# Editing a nanobody against an Lrp/AsnC family regulator

The target is an Lrp/AsnC family transcriptional regulator from Actinomycetota, possibly a single domain of it.

Target sequence: MVRAYVLIKVESGRTRDIIELLRELPTVERADSVTGPIDIIALVNADDPRALADLIFRSVQTMQGVKETDTRIVVDG

Starting nanobody, numbered sequentially along the chain: EVQLLESGGGLVQAGDSLRLSCAASGRTSSLRTMGWFRQAPGKEREFVAAIHLRVNYTYYADSVKGRFTISRDNAKNTVYLQMNSLKPEDTAIYYCAADTSRDVLFFPSEDEYDYWGQGTQVTVSS

A model of the two together, with the target as the first chain:
């Protein structure tokens, strides 16, 4: 089980619909809109590192409106 | 099993509008995404637009963004494609597609869609 925070920048006006889409994924525990230079922080749980990579590269990064992602794997949580 | 039935195609003039409908029937409770693809004569089928059926999320091909709008009627298990400012290059057979996957979402790939309609012809003349 791999746990990570995914820091997401989105296009203006796309924060709400991207949060709602993220929350539909079984690997996403929560997704929140936050202040500062990052728009969304998602907490994700994947079965293994390949499943995490699939979530990030196939689903999150390909969502229309997502500009950048930065993934921080939990080391001690 | 899910069945998809497209309607609303036809012959129109450039600049006109047209609305396509796709009605889903059968085991529709498992559907997560519906979308539209199109295939012009002699070309490969290409993605047009998709909508998530549980949340307010839409996805558009660059070639139709701003002109086409995908929407849904949850009460009728029906998805619509409103096509405005039609151009001759929009001429194609338009296919409705549907997917049940929850794990990975990649809307533009036809390989992600398990169910397909028979298609409806849209012809846009100059």
């Amino acid at each position: 089980m791999v746990r990570a925070y995914v820091l997401i920048k989105v296009e203006s006006g796309r924060t709400r619909d991207i949060i709602e889409l993220l929350r539909e994924l079984p690997t996403v525990e929560r997704a929140d809109s936050v202040t500062g230079p990052i728009d969304i922080i998602a907490l994700v749980n994947a079965d293994d590192p390949r499943a995490l990579a699939d979530l990030i590269f196939r689903s999150v990064q390909t969502m229309q409106g997502v500009k950048e992602t930065d993934t921080r794997i939990v080391v001690d949580g | 099993e899910v069945q998809l039935l497209e309607s609303g195609g036809g012959l129109v003039q450039a600049g006109d509008s047209l609305r396509l409908s796709c009605a889903a029937s059968g085991r529709t409770s498992s559907l997560r995404t519906m979308g539209w693809f199109r295939q012009a004569p002699g070309k490969e089928r290409e993605f047009v637009a998709a909508i998530h059926l549980r949340v307010n999320y839409t996805y558009y091909a660059d070639s139709v963004k701003g002109r086409f709008t995908i929407s849904r009627d949850n009460a009728k298990n029906t998805v619509y494609l409103q096509m405005n400012s039609l151009k001759p290059e929009d001429t194609a057979i338009y296919y409705c597609a549907a997917d049940t996957s929850r794990d990975v979402l990649f809307f533009p790939s036809e390989d992600e869609y398990d169910y397909w309609g028979q298609g409806t012809q849209v012809t846009v003349s100059s």

Every structure here is a prediction, and every binding outcome is inferred from those structures rather than measured.

## 1. H52N, Y57H, L105K

With H52N and Y57H in CDR2 and L105K in CDR3, predicted affinity falls sharply. The variant has no reliable placement on the target. In the starting nanobody, all three positions touch target L21, and binder Y57 also meets target I18 and M63 and hydrogen-bonds to the Q64 backbone. Polar replacements probably suit this greasy patch poorly. The starting sequence remains the working design.

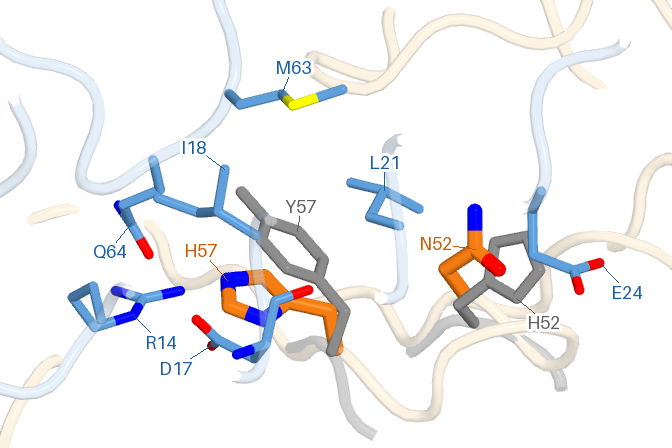
Y57H and H52N overlaid on the earlier pose near target I18, L21, E24, M63 and Q64, with old side chains gray, new ones orange and target residues blue. Throughout, dashed lines are the polar contacts of just the one model drawn; some don't hold up in repeat predictions, and the text doesn't count them.

## 2. R54L, V104R, L105K

The variant carrying R54L, V104R and L105K is strongly disfavored by the calculation. No dependable pose emerges. Binder R54 loses its charge beside target E24, while new positive charges arrive at 104, near target R58, and at 105, where leucine lay against target L21 and L25. Any of these could be responsible.

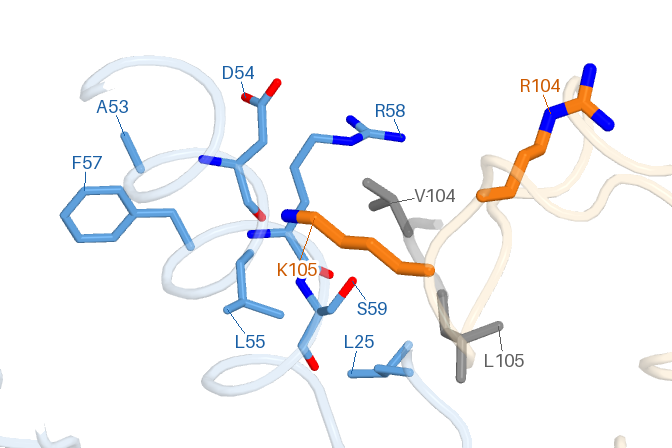
L105K and V104R overlaid on the earlier pose, near target L25, R58 and S59.

## 3. N56S, D103F

Combining N56S in CDR2 with D103F in CDR3 gives a variant that outperforms the working design in silico. Binder N56 only grazed target D17 and E20, whereas the smaller serine hydrogen-bonds to E20 through both backbone and side chain. Binder F103 rests against target P26, a nonpolar ring that the aspartate hardly reached. Binder L105 loses touch with target L21. Either edit could supply the gain, and both enter the working design.

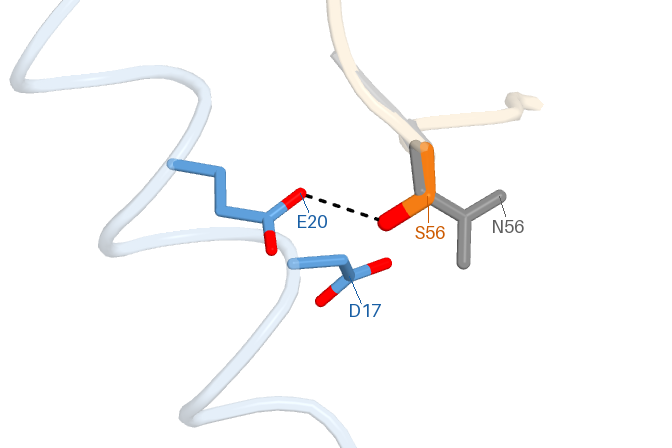
N56S beside target D17 and E20.

## 4. F103H

F103H leaves predicted affinity essentially unchanged. The histidine keeps no consistent contact with the target, so the phenylalanine's contact with target P26 appears to be worth little. This hints that the previous gain came from S56 or from removing the aspartate. The working design keeps F103.

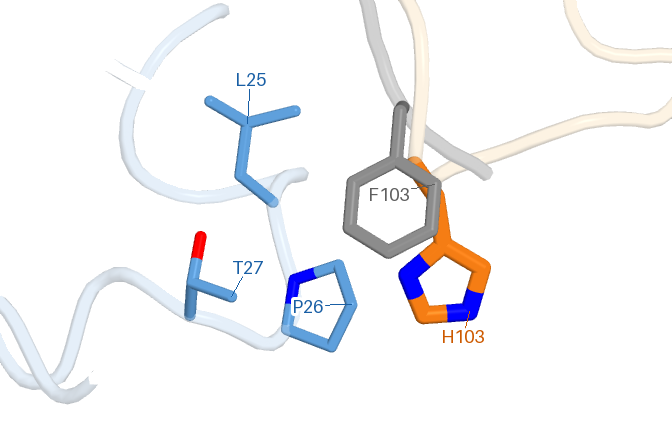
F103H near target L25, P26 and T27.

## 5. R54D, Y57F, F103I

Together, R54D, Y57F and F103I make what is expected to be a far weaker binder. Its position on the target is unresolved. Aspartate at binder 54 would face the like charge of target E24, and phenylalanine at 57 lacks the hydroxyl that bonded to the target Q64 backbone. Both seem likelier causes than the edit at 103, which has already tolerated one substitution.

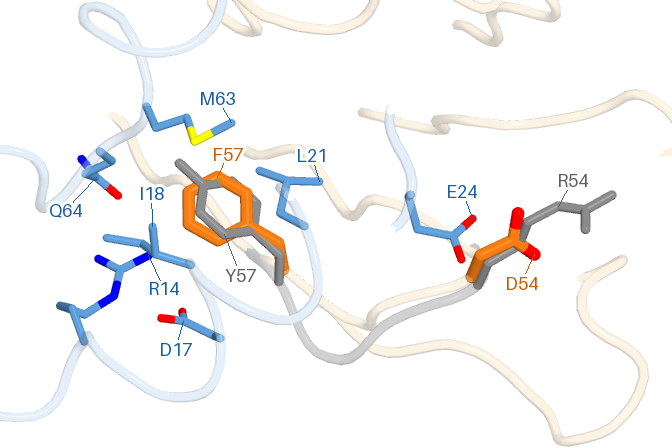
Y57F and R54D overlaid on the earlier pose, near target L21, E24, M63 and Q64.

## 6. Y59Q

With the single CDR2 edit Y59Q, predicted affinity rises. Both the old tyrosine and the new glutamine lie against target Q64, so the contacts do not explain the gain. A slimmer, flexible side chain may simply fit better beside this polar loop residue. Q59 joins the working design.

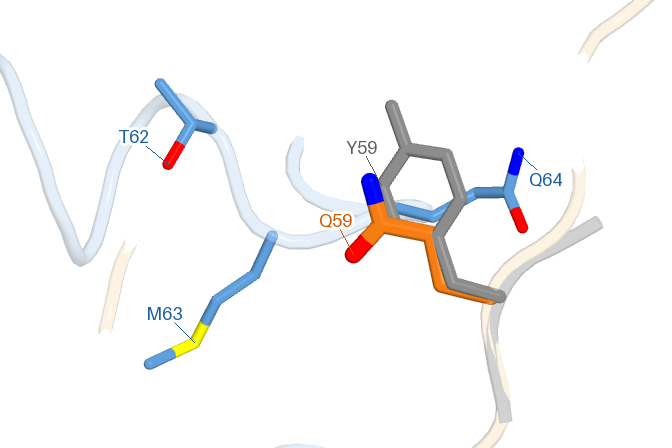
Y59Q beside target T62, M63 and Q64.

## 7. V55L, L105I

The pair V55L and L105I underperforms in silico. Leucine at binder 55 meets target E20, L21 and E24, just as valine did, and isoleucine at 105 keeps target L25 while trading S59 for L21. Binder Q59 gains a hydrogen bond to the target T62 backbone, but binder H52 leaves target L21 and binder S56 loses its backbone bond to target E20. Even conservative swaps seem able to unsettle CDR2, and neither is kept.

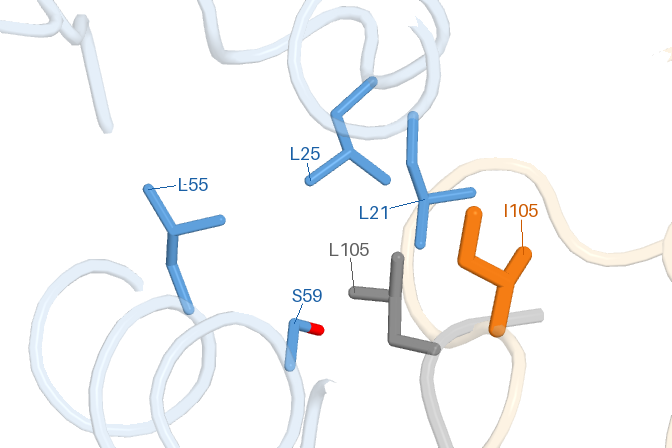
L105I among target L21, L25, L55 and S59.

## 8. H52N, S56K, F103D

After H52N, S56K and F103D, predicted affinity falls steeply. The model cannot settle on a bound arrangement. The edits remove the binder H52 ring from target L21 and E24, take away the serine hydroxyl that bonded to target E20, and restore aspartate near target P26. Lysine might seem a good partner for E20, but any such benefit fails to rescue this combination.

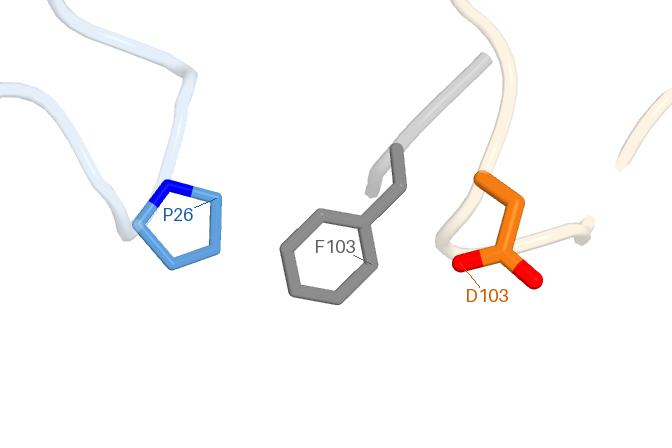
F103D overlaid on the earlier pose, next to target P26.

## 9. V55I, L105R

V55I with L105R is heavily disfavored by the calculation. Binder I55 still touches target E20 and L21 but no longer E24. The arginine gives up leucine's contact with target L25 and merely brushes R58, S59 and T62, plausibly because a charge is unwelcome against a hydrophobic surface. Binder H52 also parts from target L21, and binder R102 from target P26.

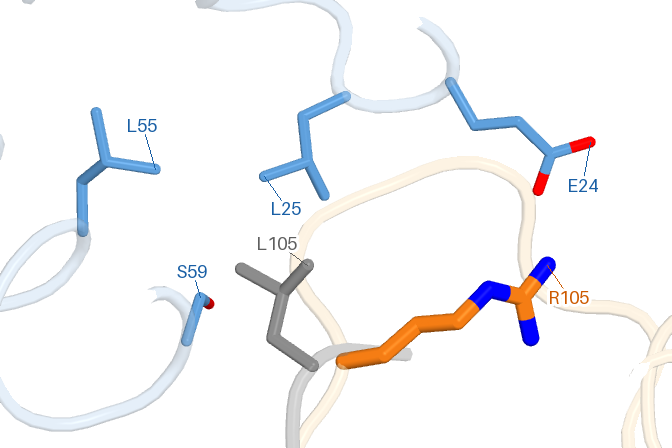
L105R near target E24, L25, L55 and S59.

## 10. V55I

On its own, V55I is expected to give a weaker binder. Contact with target E24 again disappears, binder H52 leaves target L21, and binder S56 loses its hydrogen bonding to target E20. One extra carbon apparently displaces the neighboring residues. The setback is smaller than in variant 9, which suggests that L105R added harm of its own there. Valine stays.

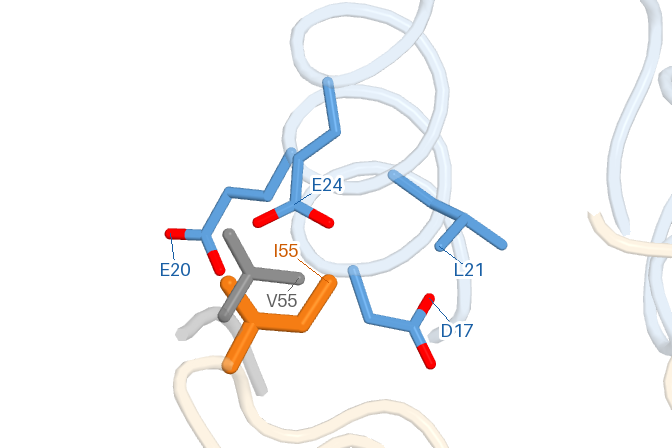
V55I beside target D17, E20, L21 and E24.

## 11. L105N

L105N alone underperforms badly in silico. No credible complex is predicted. Binder L105 sat against target L25 and S59, and asparagine is similar in size but polar. This isolated edit is the clearest sign that position 105 needs a hydrophobic side chain, in line with the lysine and arginine variants.

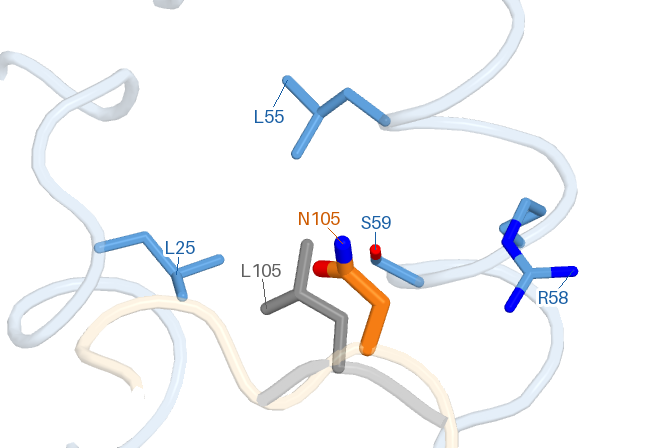
L105N overlaid on the earlier pose, near target L25, L55, R58 and S59.

## 12. F107K

Predicted affinity falls with the CDR3 edit F107K. The phenylalanine touched target L21, while the lysine instead brings a positive charge close to target R58. Lost nonpolar contact and repulsion probably both count. Binder F103 gains a backbone hydrogen bond to target S59, and binder Y57 slips away from target D17. The working design retains F107.

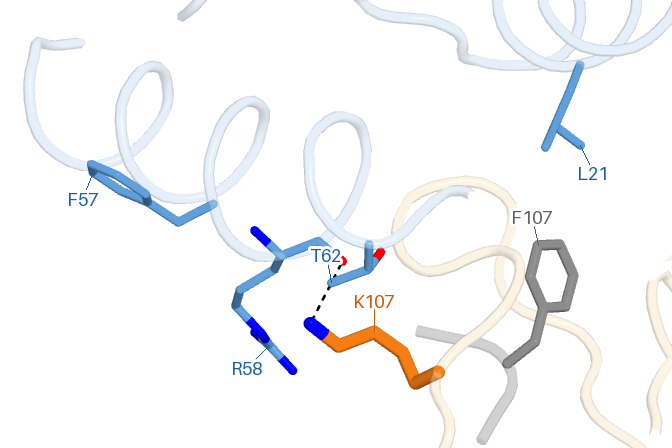
F107K among target L21, F57, R58 and T62.

## 13. S56V, Q59H, F107W

A variant with S56V, Q59H and F107W is expected to be a much weaker binder. Its docking is too uncertain to assign contacts. Valine cannot replace the serine's side-chain bond to target E20, histidine puts a ring back beside target Q64, and tryptophan may be too bulky next to target L21. Their effects cannot be separated.

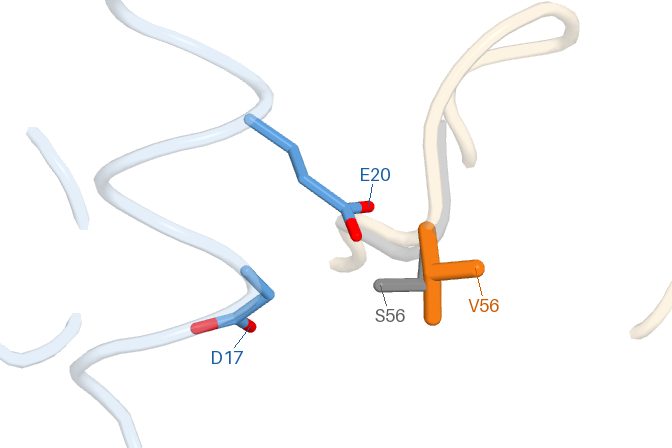
S56V overlaid on the earlier pose, beside target D17 and E20.

## 14. R54K, S56F

The calculation disfavors R54K combined with S56F. Binder K54 skims target E24 much as arginine did. Binder F56 leans on target D17 and gives up the hydrogen bonding to E20. Meanwhile binder Y57 loses target D17, and binder T58 loses its backbone bond to target R14. The contact changes point toward the bulky phenylalanine, though it is not tested alone.

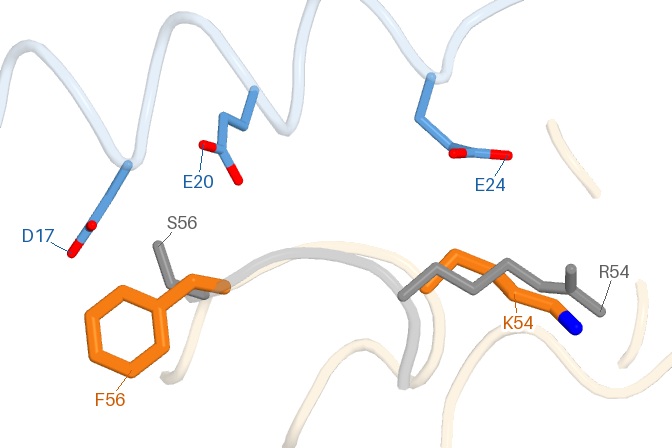
S56F and R54K near target D17, E20 and E24.

## 15. S56N, Y57D

S56N and Y57D together underperform by a wide margin in silico. The variant finds no convincing pose. The starting nanobody docked with N56, so Y57D is the stronger suspect. It strips an aromatic ring from target L21 and M63, removes the hydroxyl that reached the Q64 backbone, and sets a negative charge near target D17.

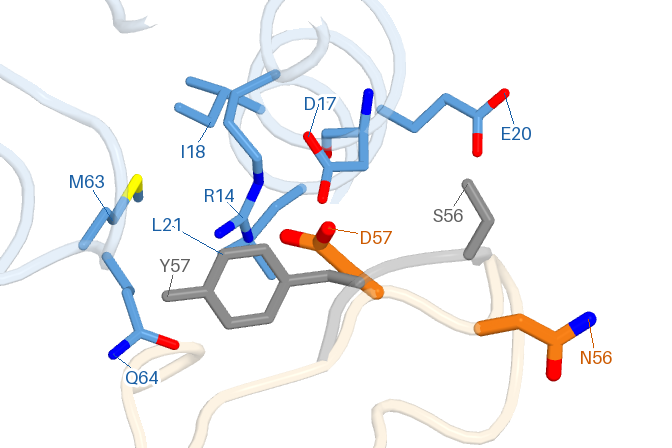
Y57D and S56N overlaid on the earlier pose, near target D17, E20, L21, M63 and Q64.

## 16. R54G

For R54G, predicted affinity falls. Arginine made only glancing contact with target E24, glycine makes no lasting contact, and binder R102 loses target P26. Such small changes explain little, but the positive charge may help at a distance, or glycine may make CDR2 too flexible. The edit is dropped.

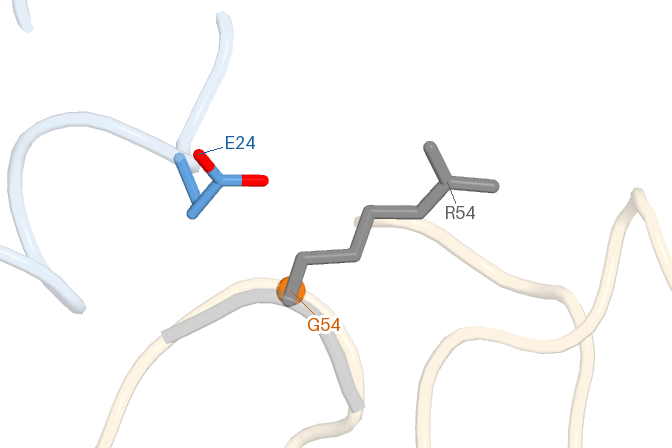
R54G near target E24.

## 17. V55I, Q59N, F106V

The set V55I, Q59N and F106V is sharply disfavored by the calculation. The predicted placement is unreliable. V55I already carries a cost alone, and the other edits shorten the binder side chains that reached target Q64 and T62. One or both probably deepen the loss.

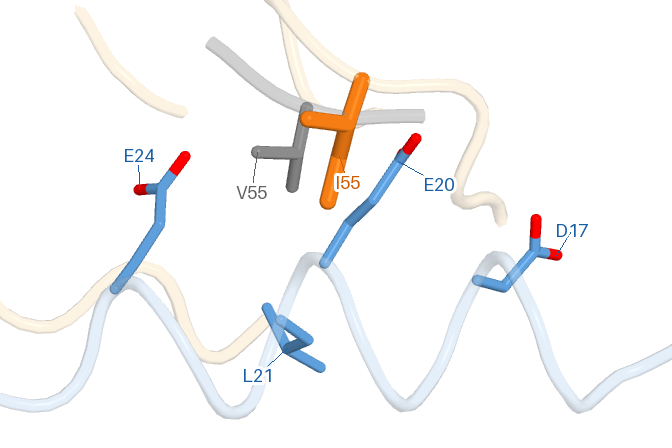
V55I near target D17, E20, L21 and E24.

## 18. R32V, R54K, L105F

With R32V in CDR1, R54K and L105F, the variant is expected to be a stronger binder. Binder V32 gives up arginine's salt bridge to target E24, and binder K54 now forms one. Binder F105 spreads across target L21, E24 and L25 and hydrogen-bonds to S59 through its backbone, while binder R102 loses target P26.

The larger ring plausibly covers the hydrophobic patch better. K54 formed no salt bridge in variant 14, so removing R32 may free E24 for it. No edit is isolated, and all three pass into the working design.

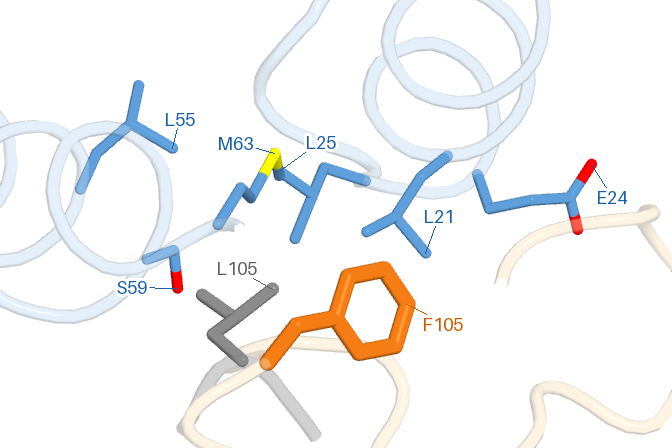
L105F among target L21, E24, L25, S59 and M63.

## 19. V55Y, F106V, E112D

Introducing V55Y, F106V and E112D makes predicted affinity fall a long way. No trustworthy pose remains. Tyrosine is large for a position where even isoleucine seems crowded, valine offers target T62 less surface, and aspartate may be too short to keep binder E112's salt bridge with target R58. None is carried forward.

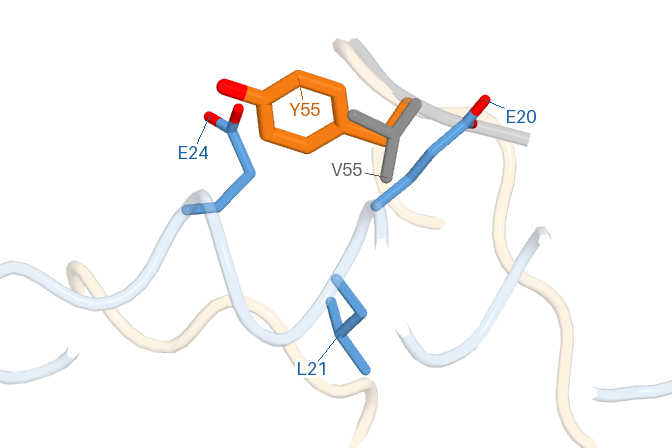
V55Y overlaid on the earlier pose, against target E20, L21 and E24.

## What the predictions favor

The best design is variant 18, carrying R32V, R54K, N56S, Y59Q, D103F and L105F. It far outperforms the starting nanobody in silico, and its interface is predicted with confidence.

Final sequence: EVQLLESGGGLVQAGDSLRLSCAASGRTSSLVTMGWFRQAPGKEREFVAAIHLKVSYTQYADSVKGRFTISRDNAKNTVYLQMNSLKPEDTAIYYCAADTSRFVFFFPSEDEYDYWGQGTQVTVSS

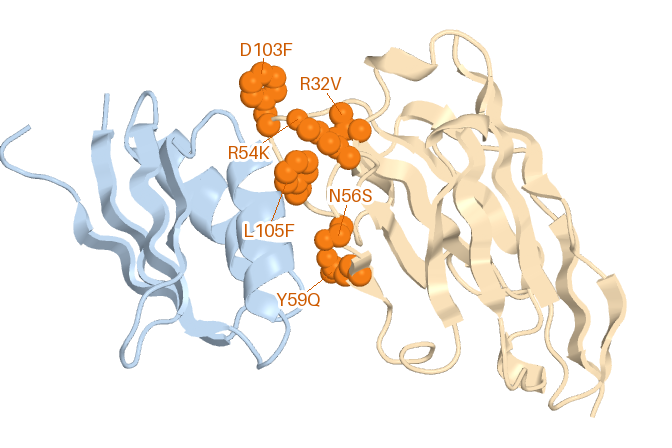
The final complex, with the target pale blue, the binder pale orange and side chains that differ from the start as orange spheres.

The predictions favor hydrophobic cover for the helical surface around target L21 and neighboring L25 and M63. Binder H52, V55, Y57, F105 and F107 provide it. Position 105 does well with leucine or, in the best combination, phenylalanine. Position 55 is best left as compact valine. Y57 offers both a ring and a hydrogen bond to the target Q64 backbone, and every variant replacing it or H52 fares much worse, although always alongside other edits.

Around that center, the calculation favors matched polar partners: a small serine at binder 56 for target E20, a positive residue at 54 for target E24, and glutamine over tyrosine at 59 beside target Q64. The best design also keeps binder E112 paired with target R58, binder F106 against target T62, and backbone bonds from binder T58 and Y60 to target R14 and Q64. Position 103 accepts phenylalanine or histidine about equally.

The changes to avoid, on these predictions, are polar or charged side chains at binder 105, lysine at 107 near target R58, extra bulk at 55, loss of the serine at 56, and loss of the positive side chain at 54.